Mutating a helical minibinder against a CRM domain-containing protein

The target was a CRM domain-containing protein from Pseudomonadota: MLQISSAQRRELRAKAHDLNPVVSIAENGLTEGVLKEIEMNLNAHELIKIRVYGDSRENRLAYYEQICARLGAAPVQHIGKLLVVFRPIPAEIAAVNAKKAPKPRRPIPAAPRKSKRAFQG

The starting design was a minibinder of 65 residues: GSEEEEYLKNRRRIERLMKQFYRLYRKIMRMIANGDGDPKELERLARKLRRVRRKLRRALEKQRQ

The two are predicted to dock like this:
């Protein structure tokens, strides 16, 4: 299970607010196929929202623990029937990407990321 | 039908992209762990990993359509 600070968790909860679920856990539960889908979406997006069908809070908590333990992800938020998980690429890789960004005199507009956010769901 | 064939083609593309992702990821992590990786080579591999991730994002989004 990935460990993150309280400050980072708070920031990730705010970022997750506008996300649509990208994976669902339905009647068959947390199958190997569902775990594979979760991991592919973590590799693609790092921060994802998972919808869990059914009424059992105990099942949701068990799924959450299994997902985070097996995939090396951090729990961010469990609210209602939604689970938010986070697994970034290593900071060494992310830092190399950031160094290649242009140095504008003002913040770069988020236009490319706005289009991606609209389609995550 | 051609719609099912297109879905299966995209599924195989996602699997190939996942293999590429982990191959690059492991290579980068090995170079970092060894501490003797060339910084220019690490940068090149990190850019390639980012390109693979963008393709993976698009393919997964197409799957959800």
């Amino acid at each position: 299970m990935l460990q993150i600070s309280s400050a980072q968790r708070r920031e990730l909860r705010a970022k997750a607010h506008d996300l649509n679920p990208v994976v669902s856990i339905a009647e068959n539960g947390l199958t190997e196929g569902v775990l594979k889908e979760i991991e592919m979406n973590l590799n693609a997006h790092e921060l994802i929202k998972i919808r869990v069908y059914g009424d059992s809070r105990e099942n949701r908590l068990a799924y959450y623990e299994q997902i985070c333990a097996r995939l090396g992800a951090a729990p961010v938020q469990h609210i209602g029937k939604l689970l938010v998980v986070f697994r970034p690429i290593p900071a060494e890789i992310a830092a190399v990407n950031a160094k290649k960004a242009p140095k504008p005199r003002r913040p770069i507009p988020a236009a490319p990321r706005k289009s991606k956010r609209a389609f995550q769901g | 039908g051609s719609e099912e064939e297109e879905y299966l083609k995209n599924r195989r593309r996602i699997e190939r992209l996942m293999k590429q992702f982990y191959r690059l990821y492991r290579k980068i992590m090995r170079m970092i762990a060894n501490g003797d990786g060339d910084p220019k080579e690490l940068e090149r591999l990190a850019r390639k990993l980012r390109r693979v991730r963008r393709k993976l994002r698009r393919a997964l989004e197409k799957q959800r359509q």

The site comprised a target helix bearing Lys36 through His45, the adjoining Glu46, nearby Val22, and a loop and helix from Pro90 to Lys100. The binder laid its two helices across this surface. All structures and outcomes here came from a structural model, so they are plausible predictions that no experiment has checked. Each round was compared with the parent sequence, the best design up to that point, and only mutations that improved on it were carried forward.

The first round changed Arg53 to Trp in the binder's second helix and was predicted to weaken binding greatly. The arginine had rested against target Asn43 and Ala44 and formed a salt bridge with Glu46. The variant could not be placed reliably on the target, perhaps because a bulky, neutral ring cannot replace that charge pair.

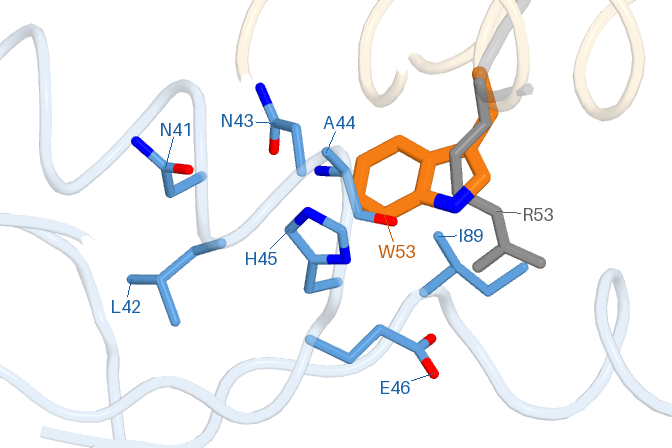
Binder Arg53 (old side chain, gray) to Trp (new, orange), overlaid on the parent's pose, with target residues including Asn43, Ala44 and Glu46 in blue. Throughout, dashed lines are the polar contacts of just the one model drawn; only those that persist from model to model count as bonds in the text.

Tyr25 to Phe, in the binder's first helix, left predicted binding essentially unchanged. Both rings lay against target Pro90, and phenylalanine also reached Ile93. The hydroxyl group apparently contributed little, and tyrosine stayed.

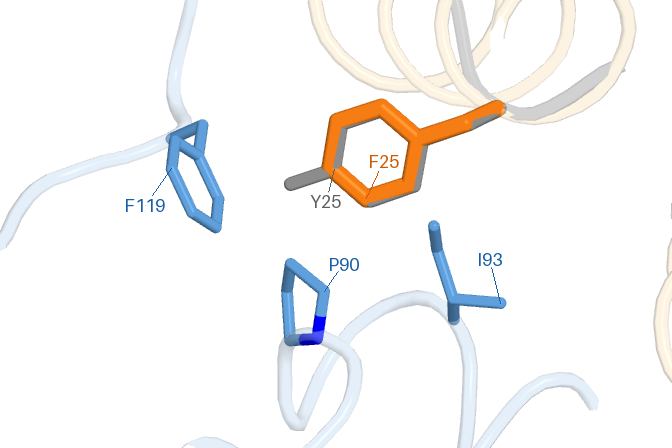
Tyr25 to Phe near target Pro90, Ile93 and Phe119, with the parent overlaid on the new pose.

Arg11 to Gln in the first helix, together with Asp36 to Gly in the binder's loop, was disfavored by the calculation. Arg11 lost its salt bridge to target Glu37, the binder shifted, and its Gln63 lost a hydrogen bond to the same glutamate. Position 36 made no lasting contact in either form, so the lost charge was the likelier cause, although neither mutation was tested alone.

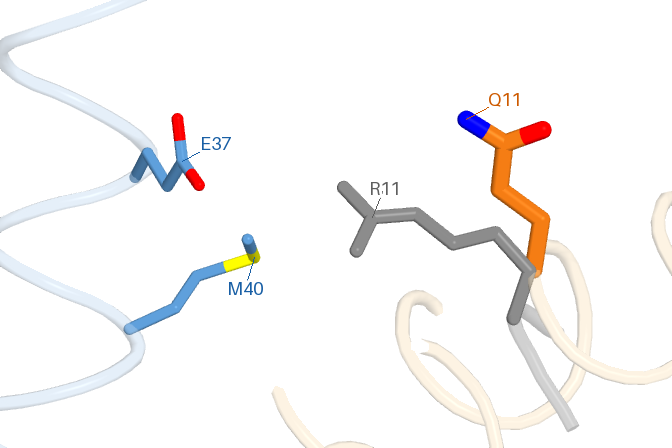
Arg11 to Gln beside target Glu37 and Met40.

Ile28 to Thr, in the first helix, was predicted to strengthen binding. Isoleucine had touched target Ile93, whereas the smaller threonine met Pro90 in a shifted pose. Binder Met18 gained contact with target Glu39 and Asn43, while binder Tyr22 lost its hydrogen bonds to both. The benefit may have come from this repositioning more than from threonine itself. Thr28 entered the parent sequence.

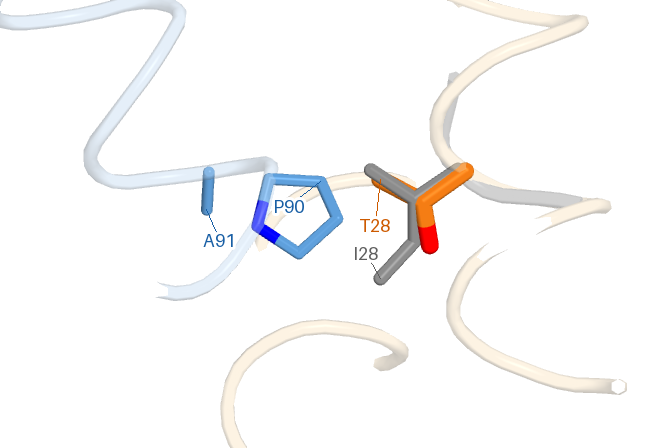
Ile28 to Thr near target Pro90 and Ala91, with the parent overlaid on the new pose.

With Leu56 to Met in the second helix, the design was expected to be a much weaker binder. Leucine had covered target Asn43 and Ala44, while methionine lay against Met40 and Asn43. The binder moved, and its Arg50 lost a salt bridge to target Glu92, suggesting that this particular pose accommodated the longer side chain poorly.

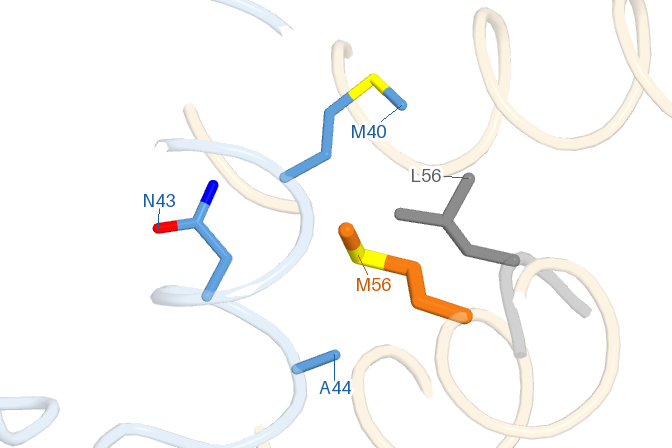
Leu56 to Met beside target Met40, Asn43 and Ala44.

Arg53 to Glu was strongly disfavored by the calculation. In the parent sequence, this arginine paired with both Glu46 and Glu92 of the target. The variant had no dependable pose, but a negative charge would presumably repel both. Like tryptophan, glutamate removed a positive charge from an acidic patch.

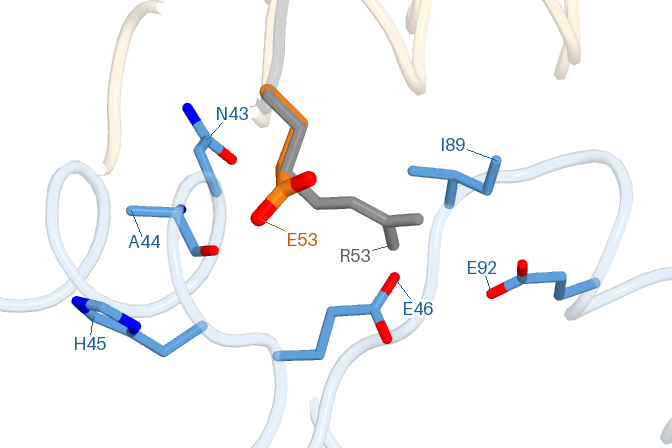
Arg53 to Glu, overlaid on the parent's pose, near target Ala44, Glu46 and Glu92.

Changing Tyr25 to Gln gave what was expected to be a stronger binder. Glutamine kept the contact with target Pro90 and added Ala91. As the pose adjusted, binder Tyr22 regained its hydrogen bond to target Asn43, and binder Arg53 bonded to that residue's backbone. Since phenylalanine had made no difference, replacing the ring with a slimmer, flexible side chain may have been what helped. The parent sequence now carried Gln25 and Thr28.

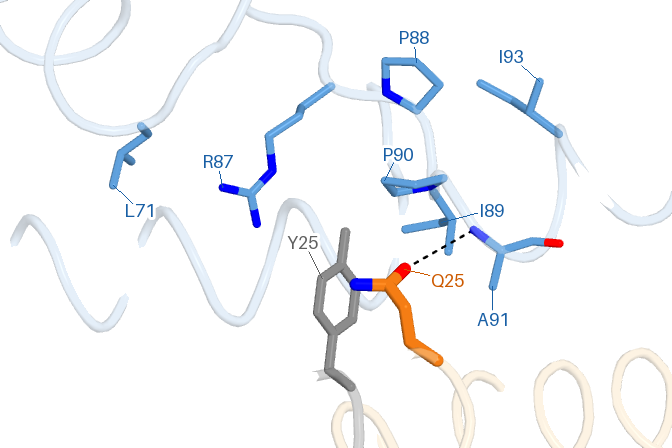
Tyr25 to Gln among target Ile89, Pro90, Ala91 and Ile93.

Met18 to Tyr, in the first helix, was predicted to weaken binding sharply. Methionine had fitted against target Met40 and Asn43. Tyrosine kept Met40, reached Lys36 and hydrogen-bonded to Glu39, but the binder shifted and both position 18 and its Tyr22 lost their interactions with target Asn43. The rigid ring probably disturbed more than its new bond repaid.

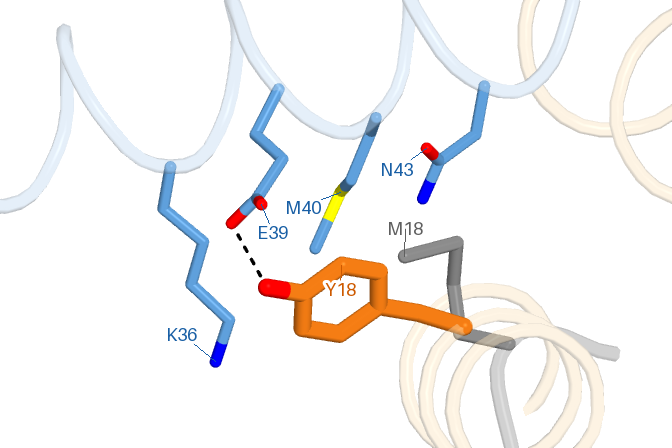
Met18 to Tyr beside target Lys36, Glu39, Met40 and Asn43.

Leu56 to Met was then tried in the parent sequence containing Gln25, where the calculation neither favored nor disfavored it. Methionine now preserved leucine's contacts with target Asn43 and Ala44, although binder Arg64 lost a hydrogen bond to target Asn41. The cost of this mutation evidently depended on the surrounding design. Leucine was retained.

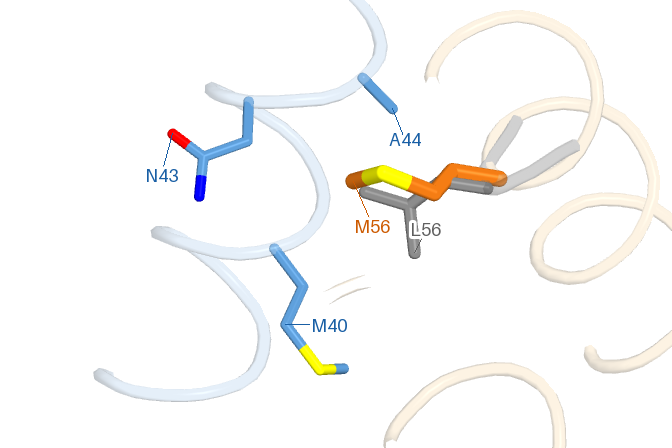
Leu56 to Met with target Met40, Asn43 and Ala44.

The next round combined Phe21 to Glu in the first helix with Arg64 to Glu at the end of the second, and was predicted to weaken binding greatly. Phe21 had lain against target Asn43 and Ile89, while Arg64 had touched target Val22 and hydrogen-bonded to Asn41. No reliable pose emerged. Either new negative charge could have disrupted those contacts, and their effects could not be separated.

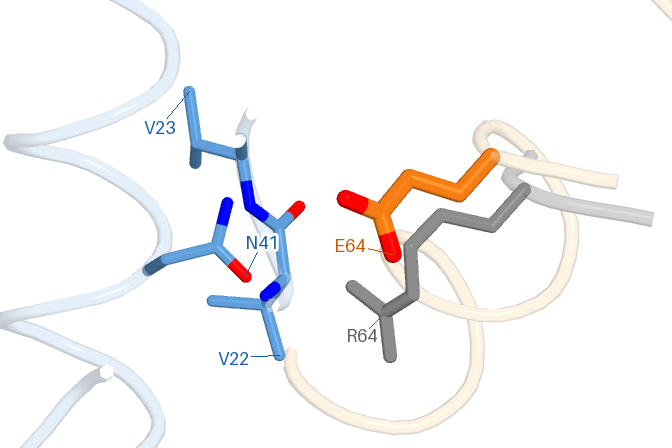
Arg64 to Glu, overlaid on the parent's pose, near target Val22, Val23 and Asn41.

Pairing Lys55 to Arg with Leu56 to Met in the second helix made no appreciable difference to predicted binding. Neither side chain at position 55 engaged the target consistently, and methionine again covered target Asn43 and Ala44. Neither mutation was kept.

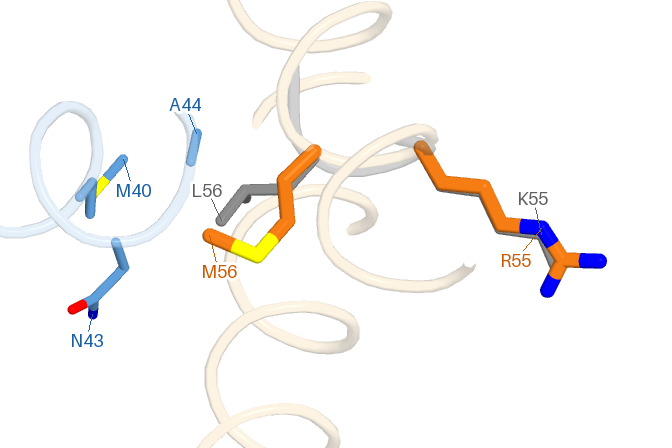
Lys55 to Arg and Leu56 to Met, with target Met40, Asn43 and Ala44.

Arg57 to Gln and Gln63 to His, both in the second helix, together yielded a design expected to bind far more weakly. Gln57 preserved the packing against target Ala44 and His45 and the hydrogen bond to the Ala44 backbone. His63, however, lost the hydrogen bond to target Glu37, which in the shifted pose also lost its salt bridge with binder Arg11. As in the third round, leaving Glu37 without these partners was a plausible cause, though neither mutation was isolated.

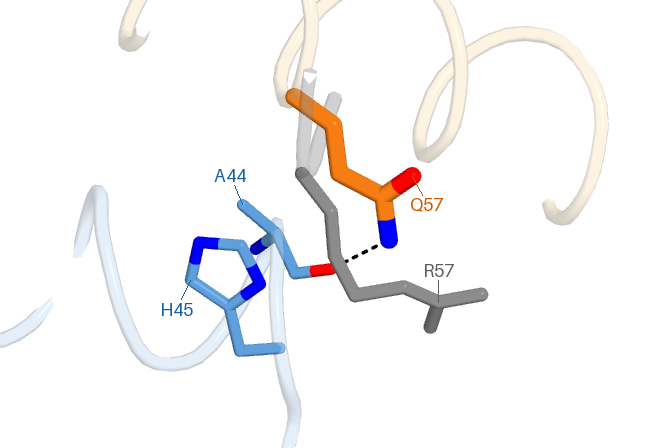
Arg57 to Gln beside target Ala44 and His45.

Met18 to Asn was heavily disfavored by the calculation. Asparagine still touched target Met40 and formed a hydrogen bond to Asn43, but the binder moved and its Tyr22 lost its own bond to that residue. With both a larger and a smaller replacement faring badly, this position appeared to suit methionine's flexible, nonpolar chain.

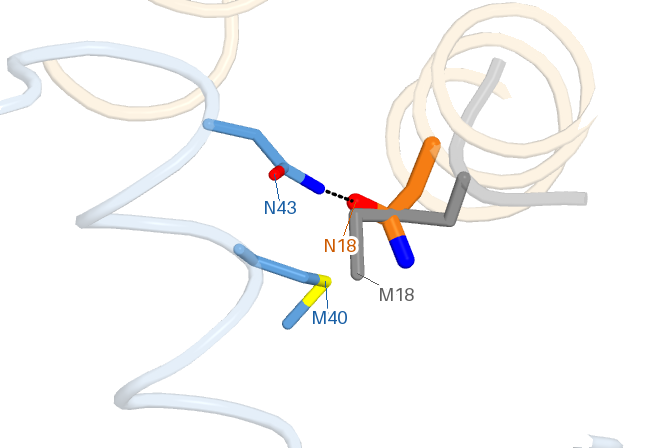
Met18 to Asn beside target Met40 and Asn43.

For Leu49 to Tyr, in the second helix, the prediction was much weaker binding. Leucine had only grazed target Ile89, Ala91 and Glu92, whereas tyrosine pressed against Ile89, Pro90 and Ala91. Meanwhile, binder Phe21, Tyr22 and Met29 lost interactions with target Ile89, Asn43 and Ala91, respectively. The added bulk seemed to gain its contacts at the expense of the first helix.

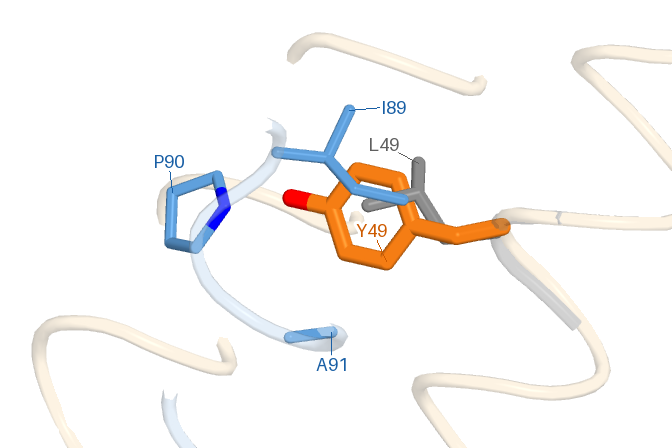
Leu49 to Tyr near target Ile89, Pro90 and Ala91, with the parent overlaid on the new pose.

Phe21 to Asn was predicted to weaken binding severely. The small polar side chain still met target Asn43 but no longer reached Ile89, and the shifted binder lost the Arg11 salt bridge and the Tyr22 hydrogen bond. This result, consistent with the earlier round containing Glu21, suggested that a large hydrophobic group was needed to span the target's helix and loop.

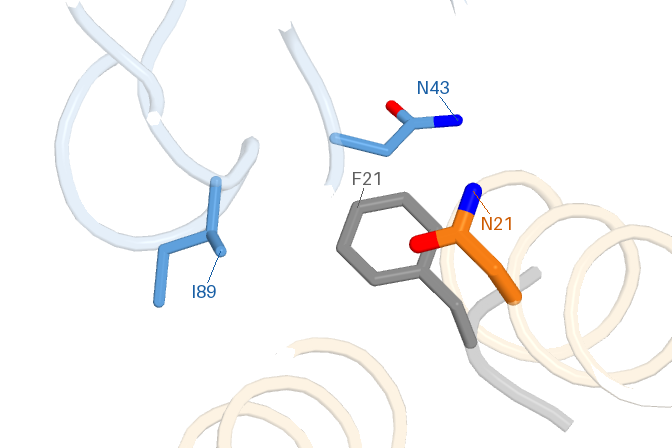
Phe21 to Asn beside target Asn43 and Ile89.

Leu60 to Phe, late in the second helix, was strongly disfavored by the calculation. The ring kept leucine's contacts with target Met40 and Asn41 and added Ala44, while binder Met29 and Arg53 lost packing against target Ala91 and Glu92, respectively. These modest changes did not explain so large a penalty.

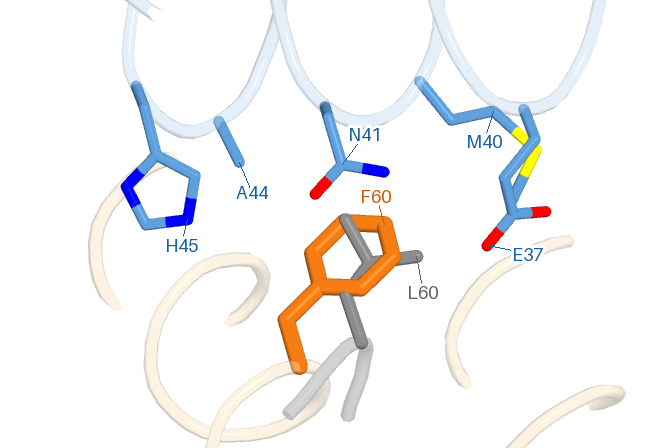
Leu60 to Phe among target Glu37, Met40, Asn41, Ala44 and His45.

Ile14 to Leu and Thr28 to Ile, both in the first helix, were together predicted to strengthen binding. Leu14 lay against target Met40 as isoleucine had, and position 28 moved from target Ala91 back to Ile93. In the new pose, binder Met18 and Tyr22 gained contact with target Glu39, Tyr22 hydrogen-bonded to target Arg87, and binder Arg11 no longer sat close to the like charge of target Lys36. Neither mutation could be credited alone, but the earlier advantage of threonine may have depended on its context. Both mutations were kept.

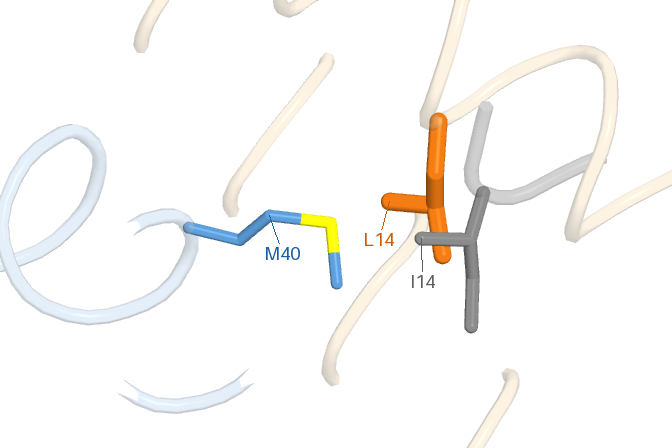
Ile14 to Leu beside target Met40.

That round produced the best design overall, which was expected to be a far stronger binder than the starting design and had a confidently modelled interface. Because position 28 had reverted, it differed from the start only by Ile14 to Leu and Tyr25 to Gln.

Its sequence was: GSEEEEYLKNRRRLERLMKQFYRLQRKIMRMIANGDGDPKELERLARKLRRVRRKLRRALEKQRQ

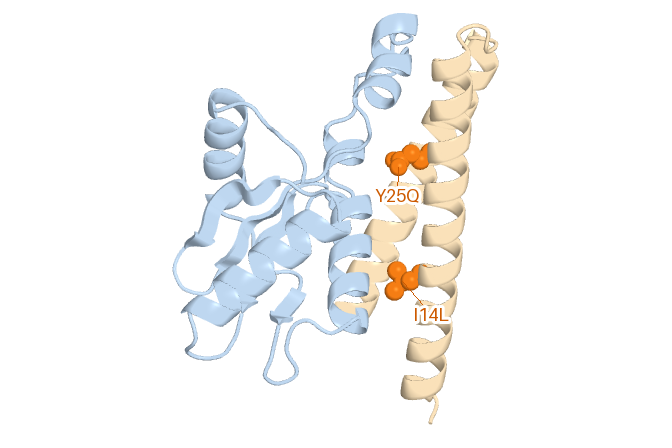
The final complex, with the target in pale blue, the binder in pale orange, and the changed side chains Leu14 and Gln25 as orange spheres.

Taken together, the predictions favored a binder that covered target Met40, Asn43 and Ala44 with a nonpolar surface: leucines at 14, 56 and 60, a flexible methionine at 18, and a phenylalanine at 21 that also reached target Ile89. Around this surface they favored matched polar partners, with Arg53 facing target Glu46, Arg11 and Gln63 holding target Glu37, and Tyr22 bonding to target Asn43. Near target Pro90 and Ile93, glutamine was preferred to tyrosine at binder position 25, while the choice at 28, like the tolerance for methionine at 56, appeared to vary with the rest of the design. The calculation argued against removing the positive charge at 53, stripping target Glu37 of its partners, placing small polar residues at 18 or 21, and introducing aromatic bulk at 18, 49 or 60, even where the larger side chain made new contacts.